# Editing a nanobody against an LprI N-terminal domain protein

The target was the lysozyme inhibitor LprI N-terminal domain-containing protein from Massilia, possibly just one domain of it.

Target sequence: MATAPAPAQSDTLAQIKSLIGKAECSSDSQCQILPIGARPCGGPAGYLAWSTAKTPVSDVQALADRYRGEQQERNTRSGMLSDCRAIAPPAVSCRAGSCQLGDALDAR

Starting nanobody, numbered sequentially along the chain: QVQLQESGGGSVQPGGSLTLSCAASGYTDRFAIDGWFRQAPGKENEGVAAIFRLFGVTTYADSVKGRFTISRDNAKDTVYLRMNSLKPEDTAIYYCASWGGSSARANSAEYWGQGTQVTVSS

All structures and binding outcomes here were predicted by computer, and none was measured.

## The CDR1 and CDR3 contacts

The first variant combined F31Q in CDR1 with N107P in CDR3, and it was predicted to bind far more weakly than the starting design. The binder's Phe31 had rested against the target's Gln32, Trp50, Thr52 and Val57, and its Asn107 against the target's Arg108. The variant could not be placed reliably. Glutamine removes an aromatic face and proline restricts the backbone, so either edit could have been responsible. The starting design remained the current lead, on which each variant was built and against which it was judged.

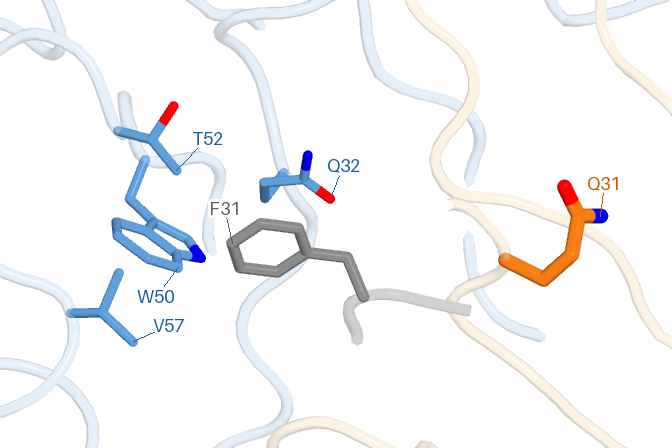
F31Q near the target's Gln32, Trp50, Thr52 and Val57, with the variant overlaid on the earlier pose, the old side chain gray, the new one orange and target residues blue. Here and below, any dashes link polar atoms that lie close in one sampled model; the discussion ignores those that don't recur across predictions.

With A104R, A106G and N107G in CDR3, the modelled interface improved, and this variant became the current lead. Ala104 had only grazed the target's Ala91, whereas Arg104 hydrogen-bonded to the target's Gln32 and paired its backbone with that of Val92. The glycines gave up packing against the target's Pro90 and Arg108, while the binder's Trp99 gained contact with the target's Leu105. A more flexible loop may have let the arginine settle, although no edit was tested alone.

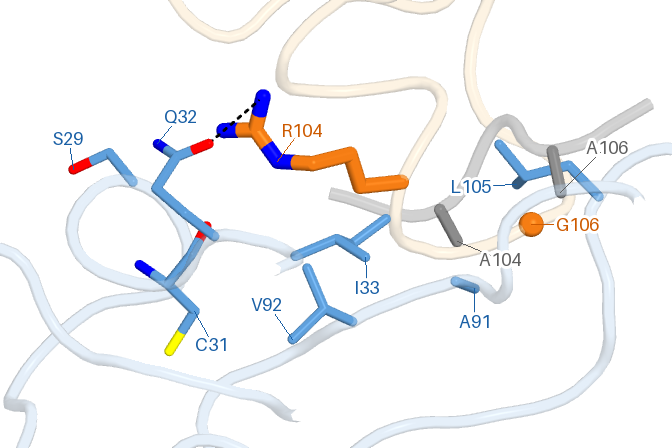
A104R and A106G beside target residues including Gln32, Ala91, Val92 and Leu105.

The combination of F31L, F55Y and R104M was expected to hurt badly, and it yielded no dependable pose. In CDR2, the binder's Phe55 had lain against the target's Leu34, Pro35, Val60, Gln61 and Ala64, a largely nonpolar patch where a tyrosine hydroxyl might fit poorly. The variant also lost the ring at binder position 31 and the side chain that had hydrogen-bonded to the target's Gln32, so the cause was unresolved.

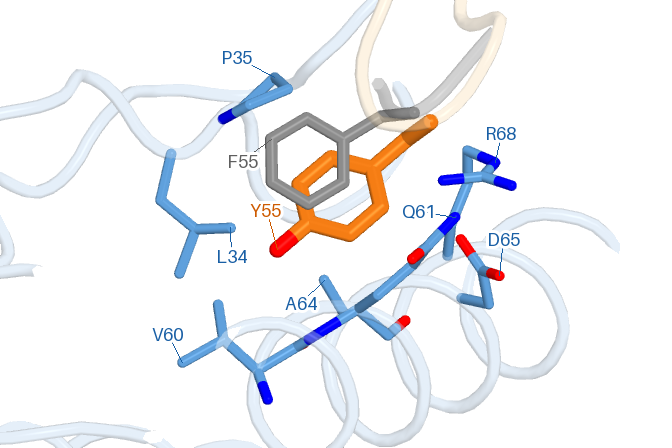
F55Y overlaid on the earlier pose, near the target's Leu34, Pro35, Val60, Gln61 and Ala64.

## CDR2 and its neighbours

Pairing R30Y in CDR1 with T59S in CDR2 gave a variant predicted to bind more weakly. The binder's Arg30 had packed against the target's Val57, but tyrosine found no lasting partner. Thr59 had leaned on the target's Pro44, whereas serine, shorter by a methyl group, only brushed Ala86 and Ile87. Either loss of packing could explain the result.

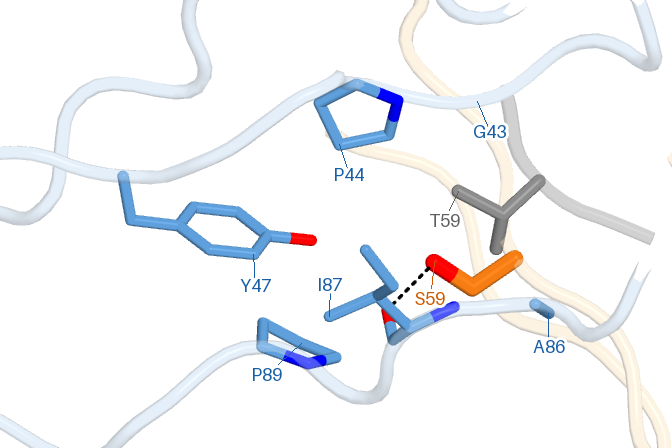
T59S with target residues including Pro44, Ala86 and Ile87.

F52H and R104M together were predicted to be very harmful, and the variant had no reliable placement. The binder's Phe52 in CDR2 had covered the target's Ile33, Pro35, Tyr47 and Pro89, a hydrophobic surface probably less suited to the smaller, more polar histidine ring. Methionine at binder position 104 kept a long side chain but could not donate arginine's hydrogen bond.

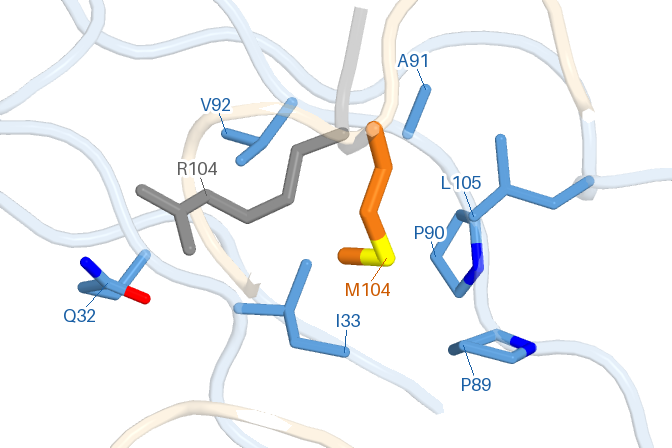
R104M with target residues including Gln32, Ala91 and Val92.

F55M, made alone, caused the modelled interface to deteriorate sharply. The binder's phenylalanine had spanned the target's Leu34, Pro35, Val60, Gln61 and Ala64, and with methionine no trustworthy pose emerged. Because methionine is also hydrophobic, this result suggested that the patch needed the shape of a flat, rigid ring as well as a nonpolar partner.

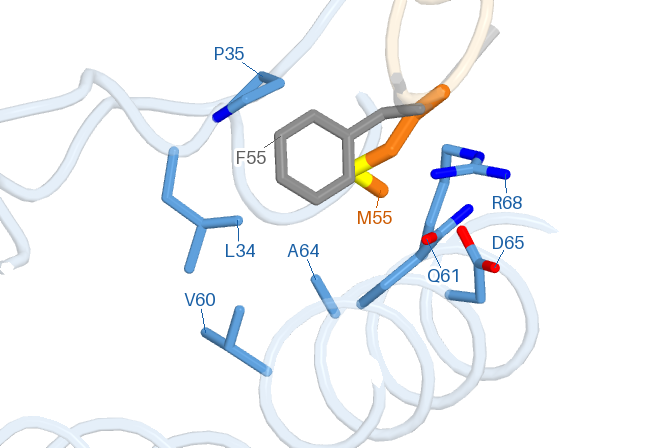
F55M near the target's Leu34, Pro35, Val60, Gln61 and Ala64.

## The far end of CDR3

The variant carrying S108T, A109P and E110D was predicted to bind more tightly and became the current lead. None of these binder positions held a steady contact before or after, but the pose shifted. The binder's Trp99 moved from the target's Leu105 onto Ala88 and Pro89, its Phe52 left Pro89, and its Arg104 formed a salt bridge with the target's Asp28. The edits probably acted through loop shape, perhaps stiffened by proline, though their contributions could not be separated.

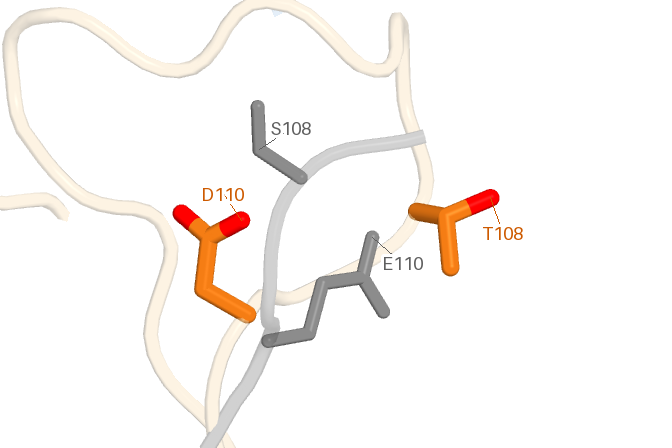
S108T and E110D, with the old binder overlaid on the new pose and no target residue close enough to draw.

## Around the target's Ile87 and Pro89

T59L with S103G left predicted binding about the same, and the current lead was kept. The binder's Thr59 now lay against the target's Ile87, and the longer leucine reached Pro44 as well. In CDR3, however, Gly103 lost the backbone pairing that Ser103 had made with the target's Val92, and the salt bridge from the binder's Arg104 disappeared. Extra packing may have offset the lost polar bonds.

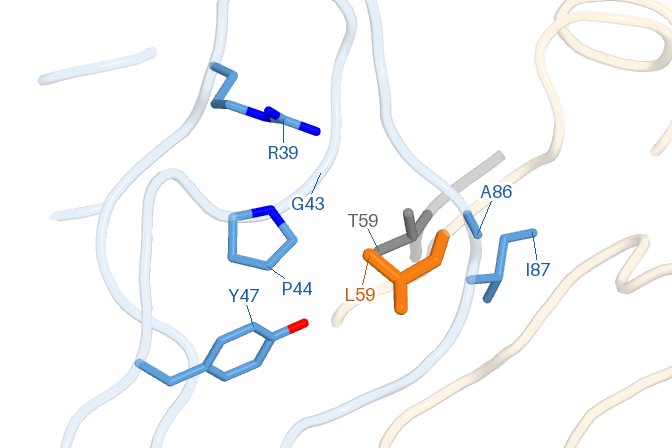
T59L with target residues including Gly43, Pro44 and Ile87.

I33L in CDR1 was predicted to be harmless but no better, so it was not carried forward. Leucine packed against the target's Pro89 just as isoleucine had, and the binder's Ala50 gained contact with the target's Ile87. The proline ring apparently accepted either branching pattern in an aliphatic side chain of this size.

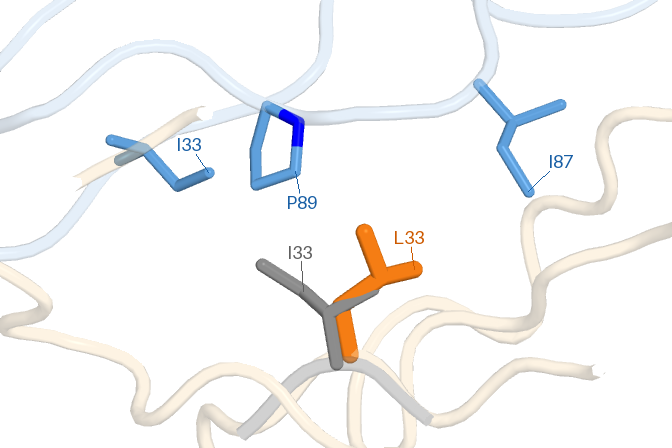
I33L beside the target's Ile33, Ile87 and Pro89.

Under F31N, T59N and S102H, the modelled interface deteriorated greatly. The binder's Asn31 hydrogen-bonded to the target's Gln32 but abandoned Trp50, Thr52 and Val57, while Asn59 touched both Pro44 and Ile87. In CDR3, Ser102 had hydrogen-bonded to the target's Gln32 and to the backbone of Asp28 and Cys31. Histidine kept only the Cys31 bond and leaned on Ser29. The new contacts apparently did not repay the lost aromatic packing and hydrogen bonds.

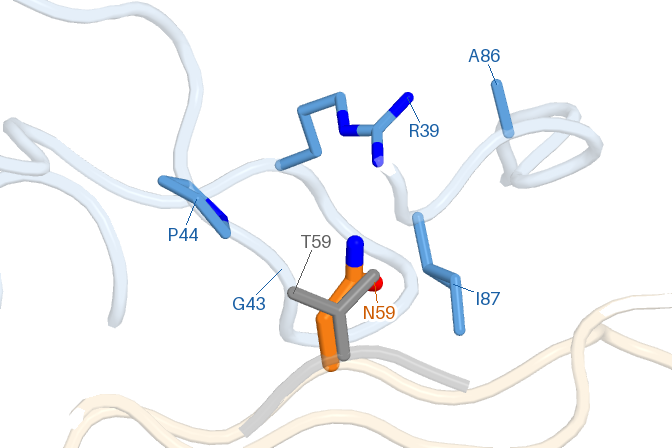
T59N with target residues including Gly43, Pro44 and Ile87.

## The aromatic patches and nearby positions

F31Y together with A50S in CDR2 was expected to help, and both edits passed into the current lead. The binder's Tyr31 kept a ring against the target's Gln32, Trp50 and Thr52, though it no longer reached Val57. Ser50, like alanine, made only glancing contact with the target's Ile87. Elsewhere, the binder's Thr59 gained packing on the target's Arg85, and its Arg105 on the target's Ile33. Neither new hydroxyl had an evident partner, so the local contacts did not explain the gain.

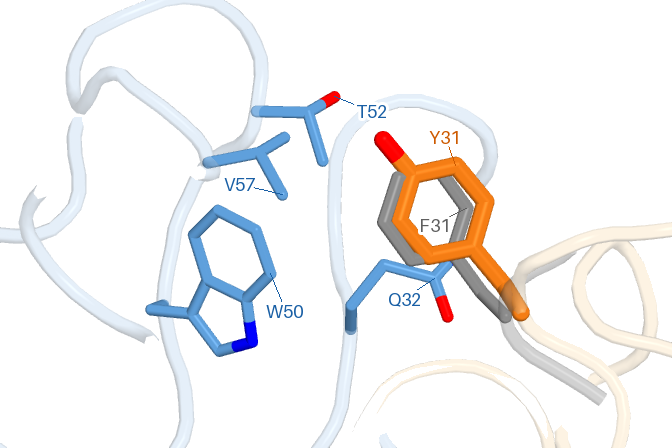
F31Y beside the target's Gln32, Trp50, Thr52 and Val57.

A variant with Y31Q, I33L and L54Y was predicted to bind much more weakly and could not be positioned with confidence. The binder's Leu54 in CDR2 had packed against the target's Val57 and Gln61, with its backbone hydrogen-bonded to Gln61, and tyrosine may have been too bulky there. Glutamine at binder position 31 again removed the ring beside the target's Trp50. I33L, tolerated alone earlier, was the least likely cause.

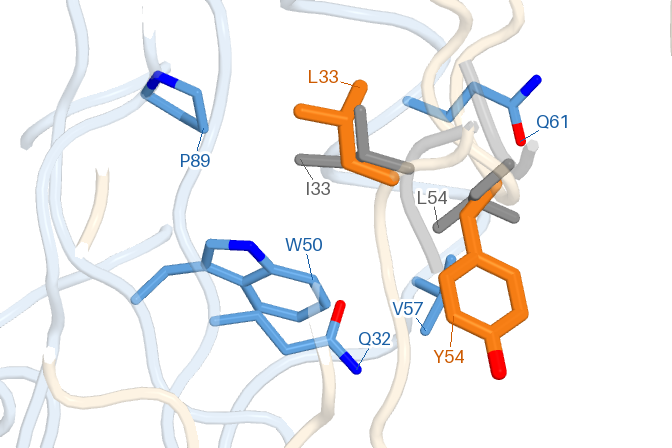
L54Y and I33L with the target's Gln32, Trp50, Val57, Gln61 and Pro89.

Y31V plus F55V was also expected to hurt severely, and no reliable pose was found. In the current lead, both binder rings touched the target's Trp50, with Phe55 also covering Leu34, Pro35 and Gln61. Valine is hydrophobic but short, and it probably could not fill the space either ring had occupied.

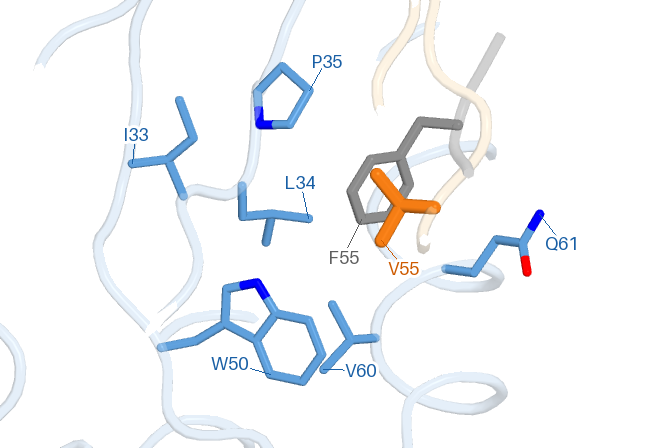
F55V with target residues including Leu34, Pro35, Trp50 and Gln61.

When F55L, T59K and R104G were combined, the modelled interface deteriorated drastically and the placement became uncertain. Leucine was another nonpolar substitute without the ring of the binder's Phe55. Thr59 had packed against the target's Gly43, Arg85 and Ile87, so lysine may have brought like charges together. Glycine may also have loosened the backbone pairing between binder position 104 and the target's Val92. Any of these could have contributed.

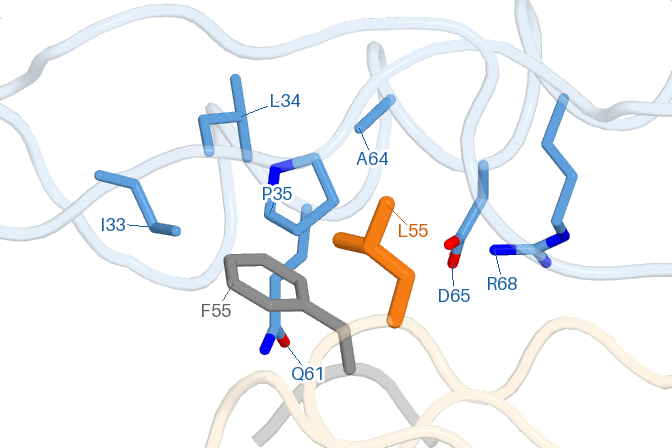
F55L with target residues including Leu34, Pro35 and Gln61.

## CDR3 beside the target's Asp28 and Val92

The single edit G100R in CDR3 was predicted to be helpful, giving a new current lead. Neither glycine nor arginine made a steady contact with the target. However, the binder's Ser103 and Gly107 gained backbone pairings with the target's Val92 and Pro89, respectively, and its Tyr31 reached the target's Val57. In exchange, the binder's Gly101 and Arg105 lost hydrogen bonds to the target's Gln32, and Arg105 left the target's Ile33. Replacing a flexible glycine may have favored a loop shape that matched the target's backbone.

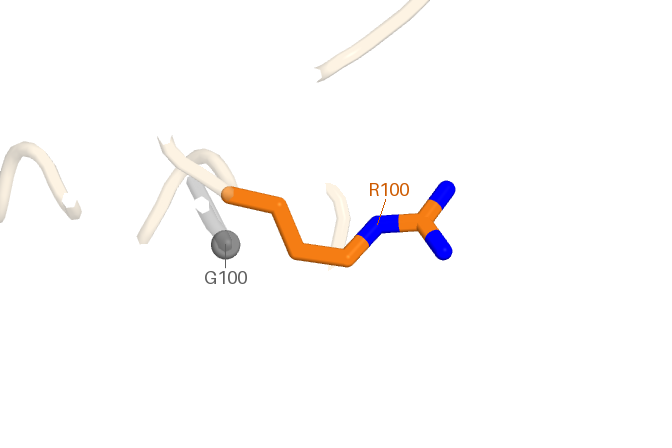
G100R, with no target residue close enough to draw.

G101N and S102D together were predicted to weaken binding greatly. Both binder positions had only skimmed the target around Cys31, Gln32 and Val92. Asn101 still did so, but Asp102 had no lasting contact. The binder's Ser103 lost its pairing with the target's Val92, and Thr59 lost the target's Gly43. Aspartate may have been repelled by the target's nearby Asp28, or the loop may have needed its glycine.

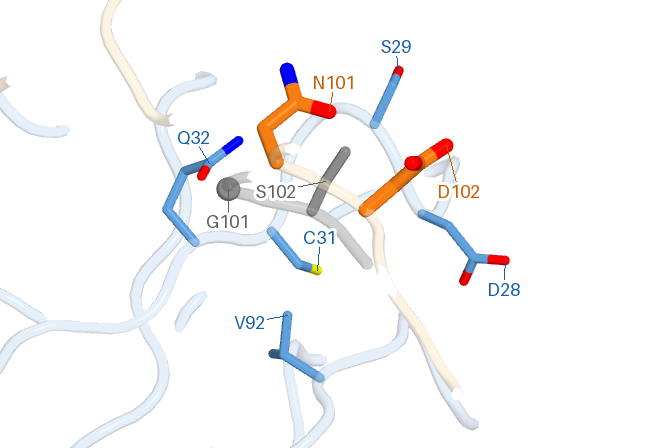
G101N and S102D near the target's Asp28, Ser29, Cys31, Gln32 and Val92.

The variant with F52V and R104K was predicted to bind far more weakly. The binder's Phe52 had covered the target's Ile33, Pro35 and Tyr47, whereas valine held only Pro35. Arg104 had packed against the target's Asp28 and formed a salt bridge with it. Lysine kept the charge but not the bridge, merely brushing Ala91, Val92 and Asp103. New packing by the binder's Ile33 and Phe55 apparently did not compensate.

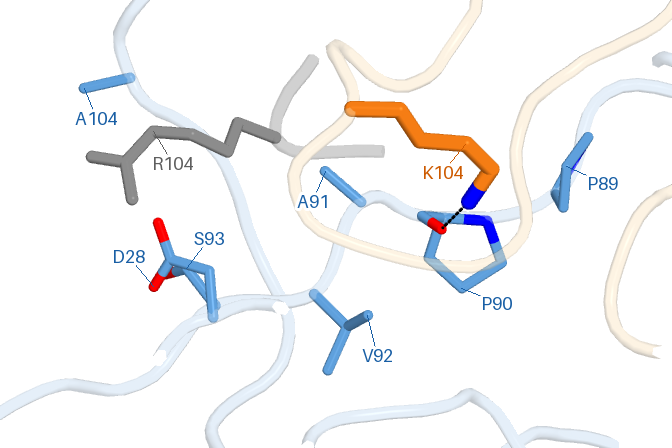
R104K with target residues including Asp28, Ala91 and Val92.

Combining S50F with S102D made the modelled interface deteriorate markedly. By this stage the binder's Ser50 hydrogen-bonded to the backbone of the target's Ile87. Phenylalanine packed against Ala86 and Ile87 but could not make that bond, and it may have crowded out the binder's Phe37 and Thr59, which both lost Ile87. Asp102 rested on the target's Ser29, again placing a negative charge near Asp28.

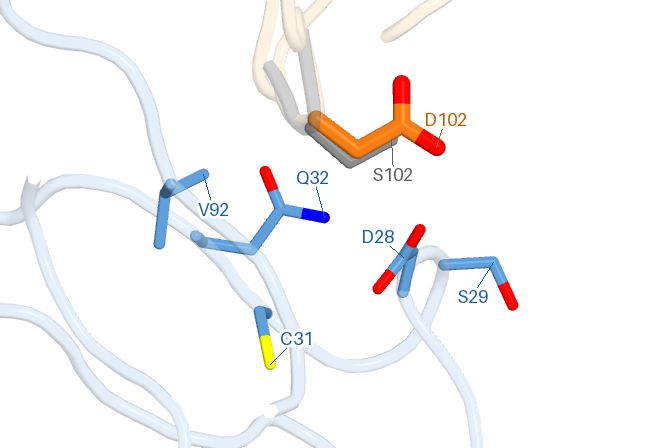
S102D near the target's Asp28, Ser29, Cys31, Gln32 and Val92.

## The complete interface

The best design was the lead obtained with G100R, which also carried F31Y, A50S, A104R, A106G, N107G, S108T, A109P and E110D. It was predicted to bind far more tightly than the starting nanobody, with a confidently modelled interface.

Final sequence: QVQLQESGGGSVQPGGSLTLSCAASGYTDRYAIDGWFRQAPGKENEGVASIFRLFGVTTYADSVKGRFTISRDNAKDTVYLRMNSLKPEDTAIYYCASWRGSSRRGGTPDYWGQGTQVTVSS

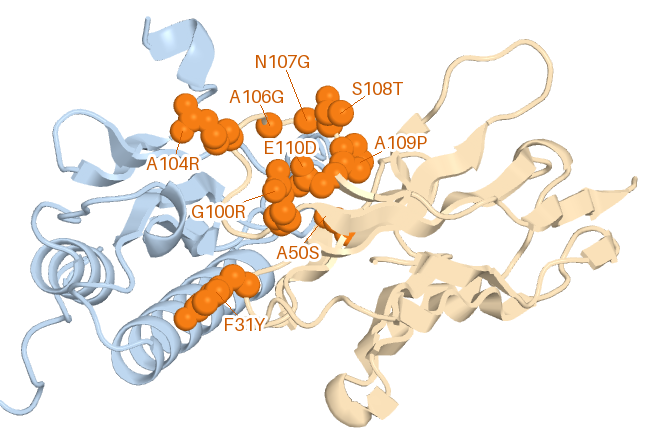
The whole final complex, with the target pale blue, the binder pale orange and the side chains that differ from the start shown as orange spheres.

The predictions favored a binder with a set of aromatic rings: tyrosine or phenylalanine at position 31 against the target's Trp50, Phe52 over Pro35 and Tyr47, and Phe55 over Leu34, Pro35 and Gln61. Around these, the binder's Leu54 met the target's Val57 and Gln61, while its Trp99 and an isoleucine or leucine at position 33 covered the target's Pro89. Beside the target's Ile87, the predictions favored a small residue at binder position 50, where serine could bond to the backbone, and threonine, or possibly leucine, at position 59.

In CDR3, they favored Arg104 near the target's Asp28 and a loop able to pair its backbone with the target's Val92 and Pro89. Binder positions 100 and 108 to 110 appeared to support that arrangement without steady contacts of their own.

The clearest edit to avoid was replacing the binder's Phe55, where even methionine alone was predicted to be very harmful. The predictions also disfavored removing the rings at binder positions 31 and 52, replacing Arg104, adding bulk at position 50 and putting an acid at position 102, although each of these was seen only alongside other edits.